The target is caffeoyl-CoA O-methyltransferase: MNAKKTIEVGVFTGYSLLTTALIFPDDGKIIAIDPDREAYKAGLPFIQKANMTHKIQFIQSDAMKVMNDFLAKGEEGTFDFAFVDADKENYINYHEQLLKLVKVGGIIAYDNTQWFGTVAAPEDDDMLDYLKGCRGHIIKLNSFLENDSRIELAQLSIGDGLTLCKRLK

The starting minibinder, the first parent, is: EYELMNMYLDILKNSGLSSTDAFIVGFIFLQAPEKRFDKAFLEAGDDSKEAEEIVDLLMEFAEKFKKLQ

The predicted pose of the binder on its target:
Amino acid sequence: MNAKKTIEVGVFTGYSLLTTALIFPDDGKIIAIDPDREAYKAGLPFIQKANMTHKIQFIQSDAMKVMNDFLAKGEEGTFDFAFVDADKENYINYHEQLLKLVKVGGIIAYDNTQWFGTVAAPEDDDMLDYLKGCRGHIIKLNSFLENDSRIELAQLSIGDGLTLCKRLK
Amino acid sequence: EYELMNMYLDILKNSGLSSTDAFIVGFIFLQAPEKRFDKAFLEAGDDSKEAEEIVDLLMEFAEKFKKLQ
Repeated sequence: MNAKKTIEVGVFTGYSLLTTALIFPDDGKIIAIDPDREAYKAGLPFIQKANMTHKIQFIQSDAMKVMNDFLAKGEEGTFDFAFVDADKENYINYHEQLLKLVKVGGIIAYDNTQWFGTVAAPEDDDMLDYLKGCRGHIIKLNSFLENDSRIELAQLSIGDGLTLCKRLK
Repeated sequence: EYELMNMYLDILKNSGLSSTDAFIVGFIFLQAPEKRFDKAFLEAGDDSKEAEEIVDLLMEFAEKFKKLQ
């Protein structure tokens, strides 16, 4: 029996953790990384209702630190799937480490890569500047991925955009 | 919602996809209700009937999905 390992960077309500756990093999394991434990804690009752808690190892830490620790332990190519829904300015940094951690033929998925129109409050210039910053980071990521010969790219118009990267080498 | 789920399972059953491709297609499909779930959860927390109904639907899908494997 092959053990299945996944990484999820960014947890929020835990919805994607739950959906991944539900369709993942019974002996599969999800490494969930978020510096904010409160979001995971709030979503945990639904994960418990579905009996999926045993598949999840939550690590309250910075994602780059955790991934670097895995690489230092020789965990290259040991993950089958990765999902990223976190701080957009770091997606390219996460991509570089995940290409080391995820096996050849494995999939890395990035959420929020197409940013459809969002409601912006006119009185919240900080929110508008934040949105402009995130858009810039997503544009840079999309350009980087389109030119990355290490992966095969597919972009899907689900939600705010889902990008799938299959590791080729 | 139930009709969409049943249509998806019928497509998957008749598709002849490998288990790896089926996992990815299942993952993609299950992301679609996320905004409904998040909205329901943020409005009422773990007492949300709509969030609970979505979880029940996900669990039913997953049971049927695994039987196709």

All structures and outcomes here are computed predictions, and none has been measured in a lab.

## Mutant 1

Binder L30 rests against target T19 and I23 and makes a backbone hydrogen bond to Y15, while binder loop residue D46 touches target P45 and F46. What do L30N and D46F do together?

They are predicted to impair binding severely. The model cannot place the binder reliably. Asparagine may be too polar or phenylalanine too bulky, but the pair does not separate these explanations.

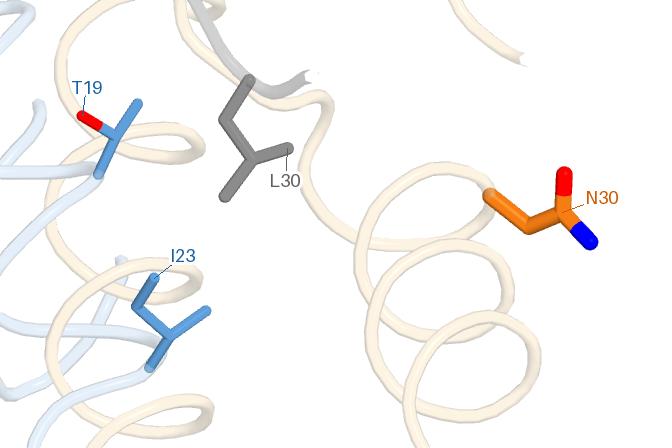
L30N laid onto the parent's pose, with the old side chain gray, the new one orange, and target T19 and I23 blue. Dashes in these pictures mark polar contacts in a single prediction; the discussion ignores those that don't recur across predictions.

## Mutant 2

E34, in the binder's second helix, touches target Y15 and lies near the acidic D85 and D111. How does E34R fare?

It is expected to help, and the mutant becomes the parent. Arginine keeps the Y15 contact and forms salt bridges with both aspartates, probably turning repulsion into attraction.

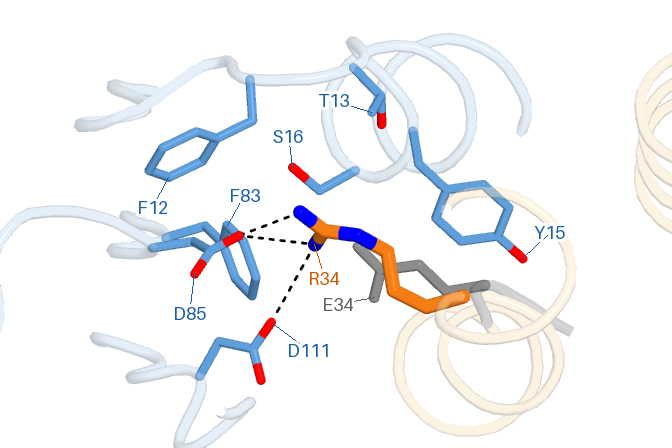
E34R with target Y15, D85 and D111.

## Mutant 3

In the same helix, binder T20 touches target M1, and binder K35 forms a salt bridge with target D160. What follows from T20F with K35P?

The mutant ranks much higher, and both substitutions are carried forward. The new ring lies against target D80, G106 and I107, while proline trades the salt bridge for contact with target G159. Broader packing plausibly outweighs the lost charge pair, though neither substitution can be credited alone.

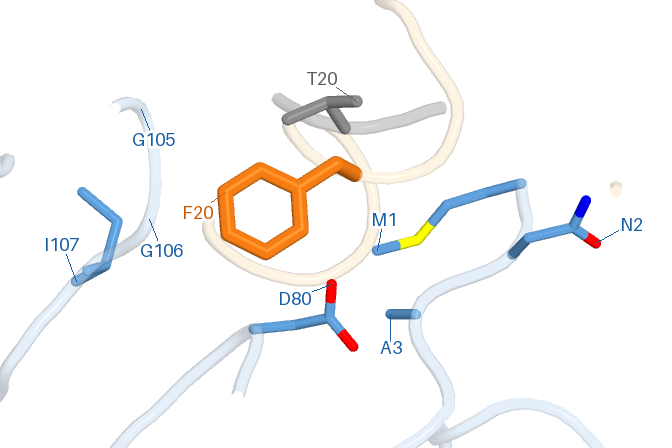
T20F with target M1, D80, G106 and I107.

## Mutant 4

Binder P33 only grazes target Y15, whereas binder F37 sits against target Y15 and F46. How do P33Y and F37L compare with the parent?

They are expected to hurt badly. Tyrosine adds no real contact, leucine no longer reaches target F46, and binder Q31 loses its hydrogen bond to target T19. Spanning both target aromatics may take a ring at position 37, although P33Y could also contribute.

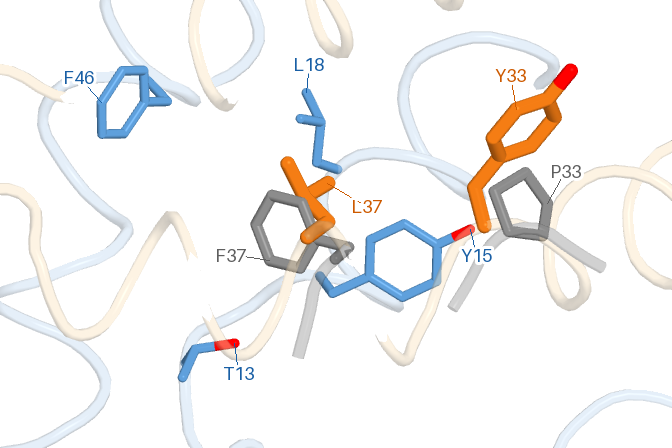
F37L and P33Y with target Y15 and F46.

## Mutant 5

Binder F20 covers target D80, G106 and I107, and binder D46 meets target P45 and F46. What happens with F20Q and D46F?

By the model, this mutant is far less likely to bind. No dependable complex emerges. Losing the ring at position 20 is a plausible cause, but D46F also appears in mutant 1 and could account for both results.

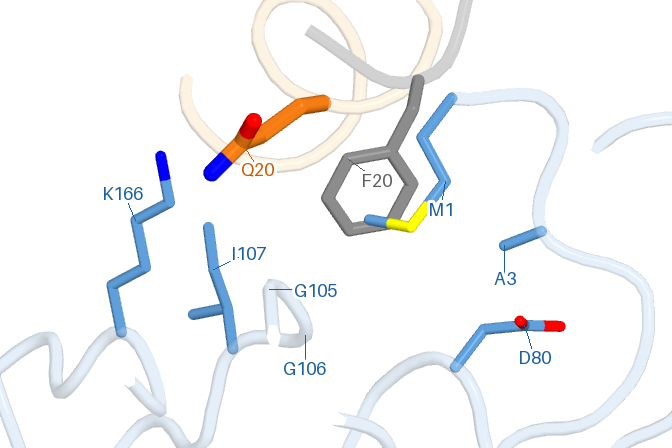
F20Q with target D80, G106 and I107.

## Mutant 6

Binder R34 touches target Y15 and pairs with D85 and D111. What is the effect of R34K?

It ranks lower. Lysine keeps Y15 and D85 but loses D111. Positive charge alone seems insufficient: arginine's broad guanidinium group can engage two carboxylates more readily than lysine's single amine.

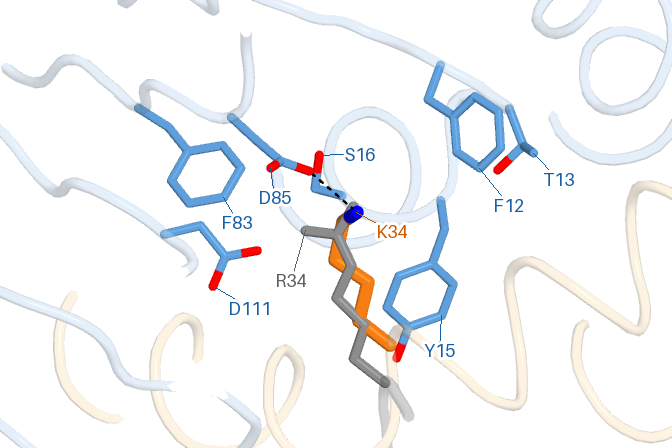
R34K with target Y15, D85 and D111.

## Mutant 7

In the third helix, binder V55 contacts target L18 and F46, and binder D56 forms a salt bridge with target K49. Where do V55L and D56E leave the design?

It ranks about level with the parent, which is retained. Leucine keeps both contacts and adds K49, while glutamate makes no lasting contact. A gain and a loss may cancel, or neither may matter much.

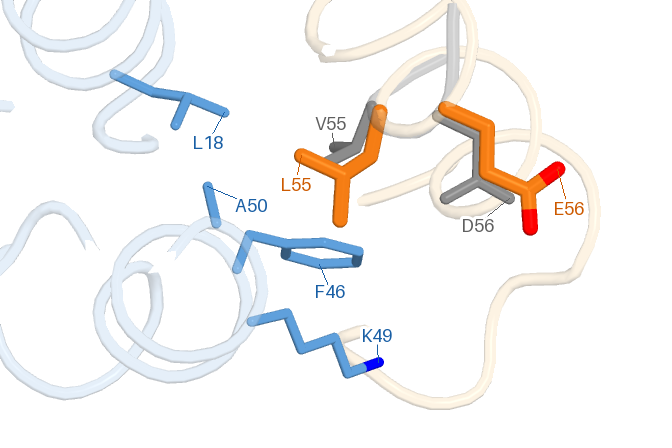
V55L and D56E with target L18, F46 and K49.

## Mutant 8

Binder F23 nestles among target T20, I23, F24 and F81, while binder R34 bridges target D85 and D111. What do F23Y and R34D bring?

They are predicted to impair binding greatly. Of those partners, tyrosine keeps only F24, and aspartate holds on to none. The acidic patch probably repels the new carboxylate, and the hydroxyl may suit its largely nonpolar surroundings poorly.

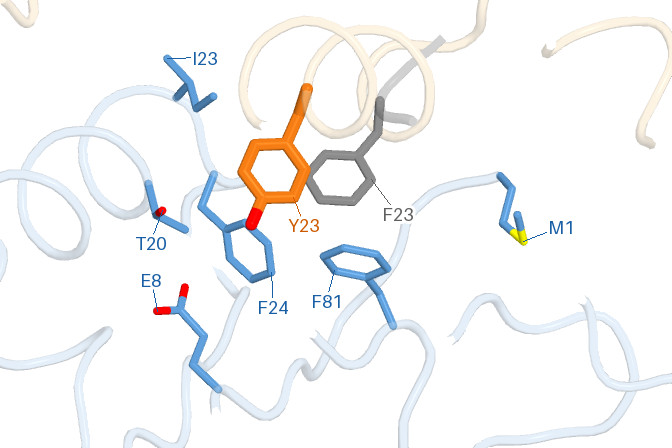
F23Y with target T20, I23, F24 and F81.

## Mutant 9

Binder D46 lies on target P45 and F46; binder E52 touches target F46 and forms a salt bridge with K49. How does the model judge D46T with E52N?

The pair is predicted to improve binding and gives the next parent. Both residues keep their packing, a hydrogen bond to K49 replaces the salt bridge, and binder V55 now touches that lysine too. Neutral side chains may be easier to bury beside target F46, though their separate contributions are unknown.

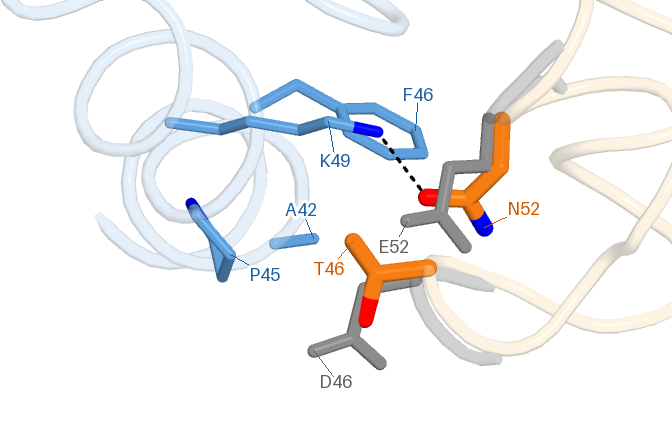
D46T and E52N with target P45, F46 and K49.

## Mutant 10

Binder L30 leans on target T19 and I23, and binder M59 on target K49 and A50. What comes of L30S with M59R?

They are expected to hurt. Serine keeps T19 and the backbone hydrogen bond to target Y15 but loses I23, while arginine touches target L22 and A50. Reduced nonpolar packing may be responsible, as may a positive charge near K49.

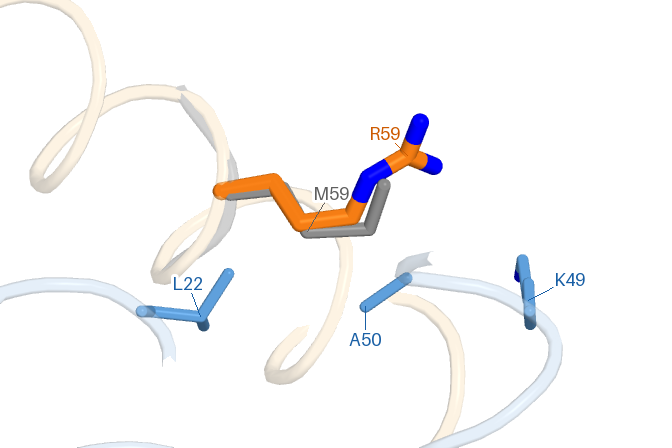
M59R with target L22, K49 and A50.

## Mutant 11

Binder P35 touches target G159. Binder D38 contacts target F12 and hydrogen-bonds to T13, close to D160. What results from P35D and D38T?

The mutant ranks far lower. Its position on the target is uncertain, so new contacts cannot be read. An aspartate at 35 might be repelled by target D160, and threonine might disrupt the bond to T13.

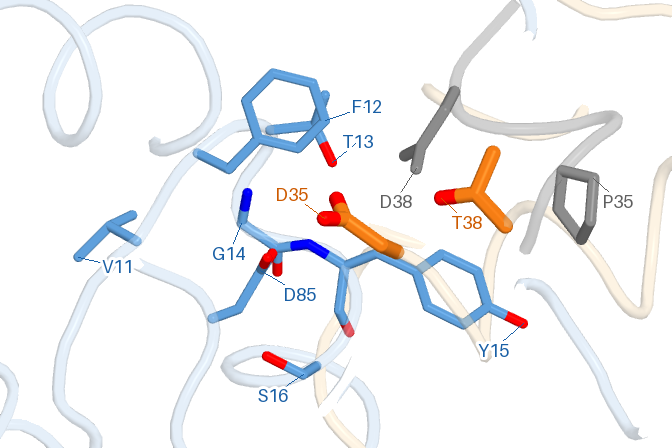
D38T and P35D laid onto the parent's pose, with target F12, T13 and Y15.

## Mutant 12

Binder F27 fits against target F81, F83 and L162, and binder L30 against target T19 and I23. How do F27N and L30F perform?

The model makes binding much less likely. Asparagine hydrogen-bonds to target T20 and keeps F81 but loses F83 and L162. Since the new phenylalanine preserves leucine's contacts, lost hydrophobic packing at position 27 is the likelier cause.

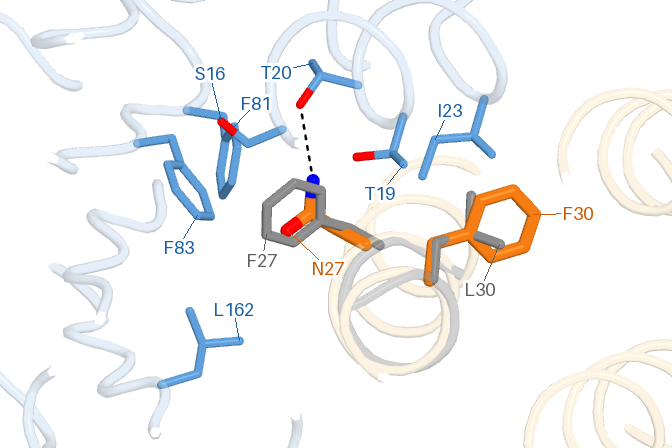
F27N and L30F with target T20, I23, F81, F83 and L162.

## Mutant 13

Binder D38 lies against target F12 and T13, hydrogen-bonding to the latter, with the like-charged D160 nearby. What does D38T do alone?

It is expected to hurt greatly. Again the model finds no convincing arrangement, so this substitution could explain mutant 11 without P35D. Branched threonine may be unable to reproduce aspartate's hydrogen-bond geometry.

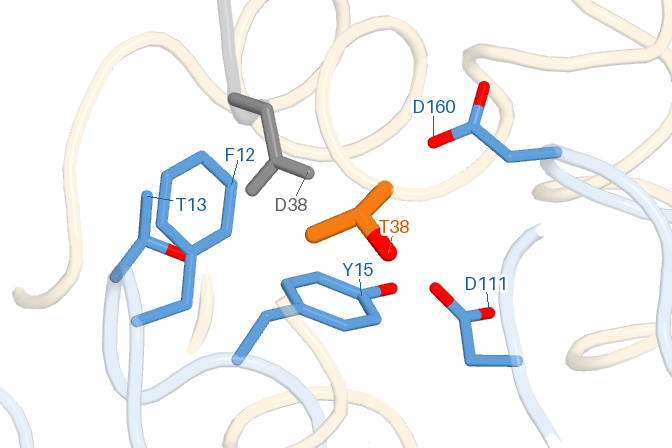
D38T laid onto the parent's pose, with target F12, T13 and D160.

## Mutant 14

Binder F41 spans target T13, A42, G43 and F46, and binder F65 touches target I23. What is predicted for F41G with F65V?

The pair ranks far below the parent. The binder has no trustworthy placement. Glycine removes a well-packed ring and tends to destabilize helices, making it the stronger suspect, although F65V is not tested separately.

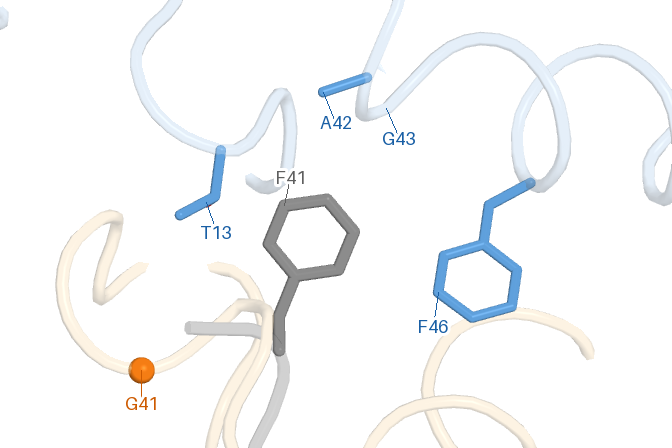
F41G laid onto the parent's pose, with target T13, A42, G43 and F46.

## Mutant 15

Binder G26 hardly reaches target I23, while binder F37 contacts target Y15 and F46. How do G26L and F37K turn out?

They are predicted to impair binding sharply. Leucine now packs against I23, but lysine keeps only Y15. As in mutant 4, losing the ring at 37 costs its contact with target F46, a suggestive pattern even though each case includes a second substitution.

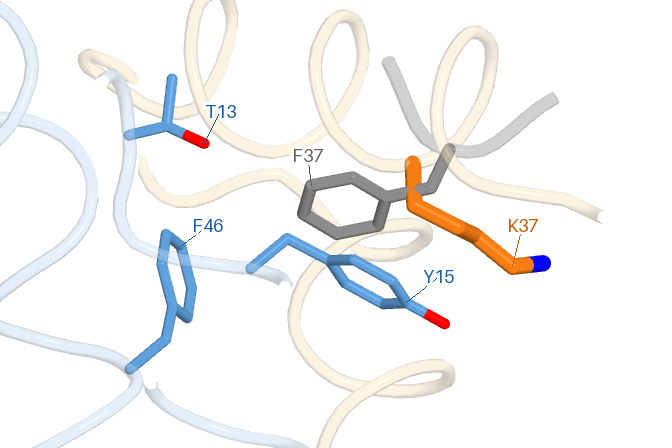
F37K with target T13, Y15 and F46.

## Mutant 16

Binder F23 and F27 together cover target T20, I23, F24, F81, F83 and L162. What changes with F23M and F27P?

This mutant is much less likely to bind, by the model. Methionine touches target F24 and P25, and proline target I23 and F24, so neither reaches F81 or F83. Lost aromatic packing probably matters, and a mid-helix proline may also distort the backbone.

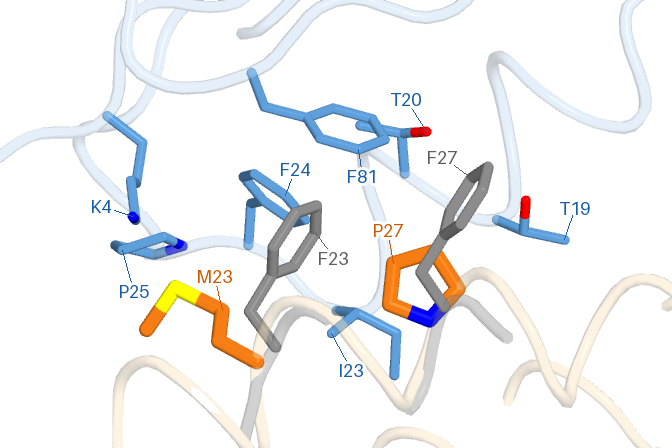
F23M and F27P with target I23, F24, P25 and F81.

## Mutant 17

Binder D38 touches target F12 and hydrogen-bonds to T13. Where does D38E rank?

It ranks lower than the parent. Glutamate keeps both interactions, but binder Q31 loses its hydrogen bond to target T19, and binder I28 and A32 lose target I158. The extra methylene may nudge the helix out of position.

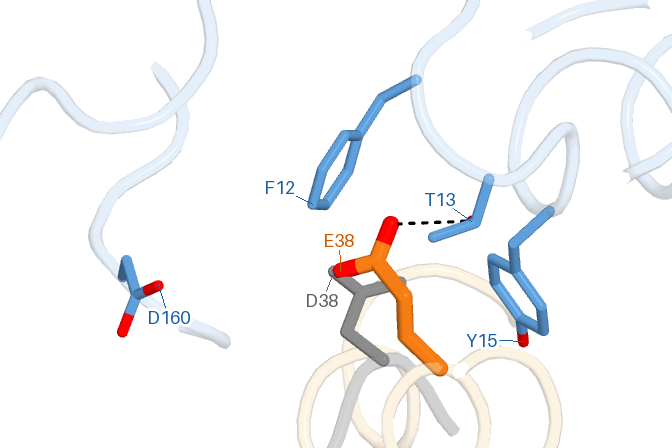
D38E with target F12, T13 and D160.

## Mutant 18

Binder M59 rests on target K49 and A50. What does M59I do?

Predicted binding is essentially unchanged, and the parent stays. Isoleucine keeps A50, while both it and binder V55 lose contact with K49, suggesting that this packing contributes little.

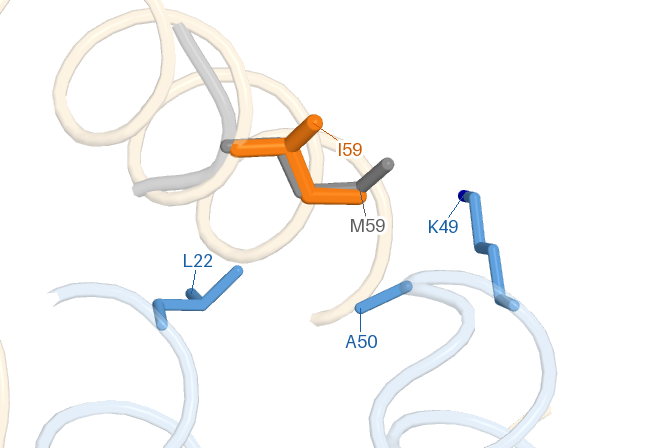
M59I with target L22, K49 and A50.

## What the predictions favor

Mutant 9 is the best design overall and ranks far above the start, carrying T20F, E34R, K35P, D46T and E52N: EYELMNMYLDILKNSGLSSFDAFIVGFIFLQAPRPRFDKAFLEAGTDSKEANEIVDLLMEFAEKFKKLQ

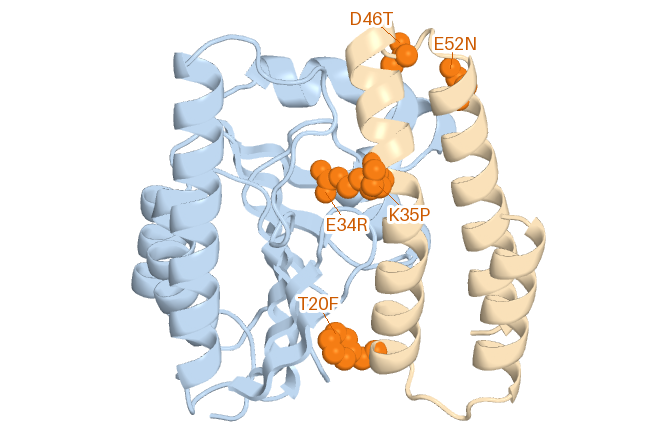
The final complex, with the target pale blue, the binder pale orange and side chains that differ from the start as orange spheres.

The binder's second helix carries most of the interface, and single substitutions give the clearest evidence. At position 34, the predictions favor arginine, which pairs with target D85 and D111, over lysine or an acid. At 38, beside target T13, they favor aspartate over glutamate and strongly over threonine.

Paired substitutions support large nonpolar side chains, with less certainty about each. The preferred binder has phenylalanine at 20 against target I107, at 23 and 27 around target F81, and at 37 and 41 against target F46, along with leucine at 30 and proline at 35. Beyond that helix, the predictions favor small neutral polar residues at 46 and 52, and tolerate conservative substitutions at 55, 56 and 59. They argue against shrinking the interface rings or making them polar and, more tentatively, against proline at 27 or phenylalanine at 46.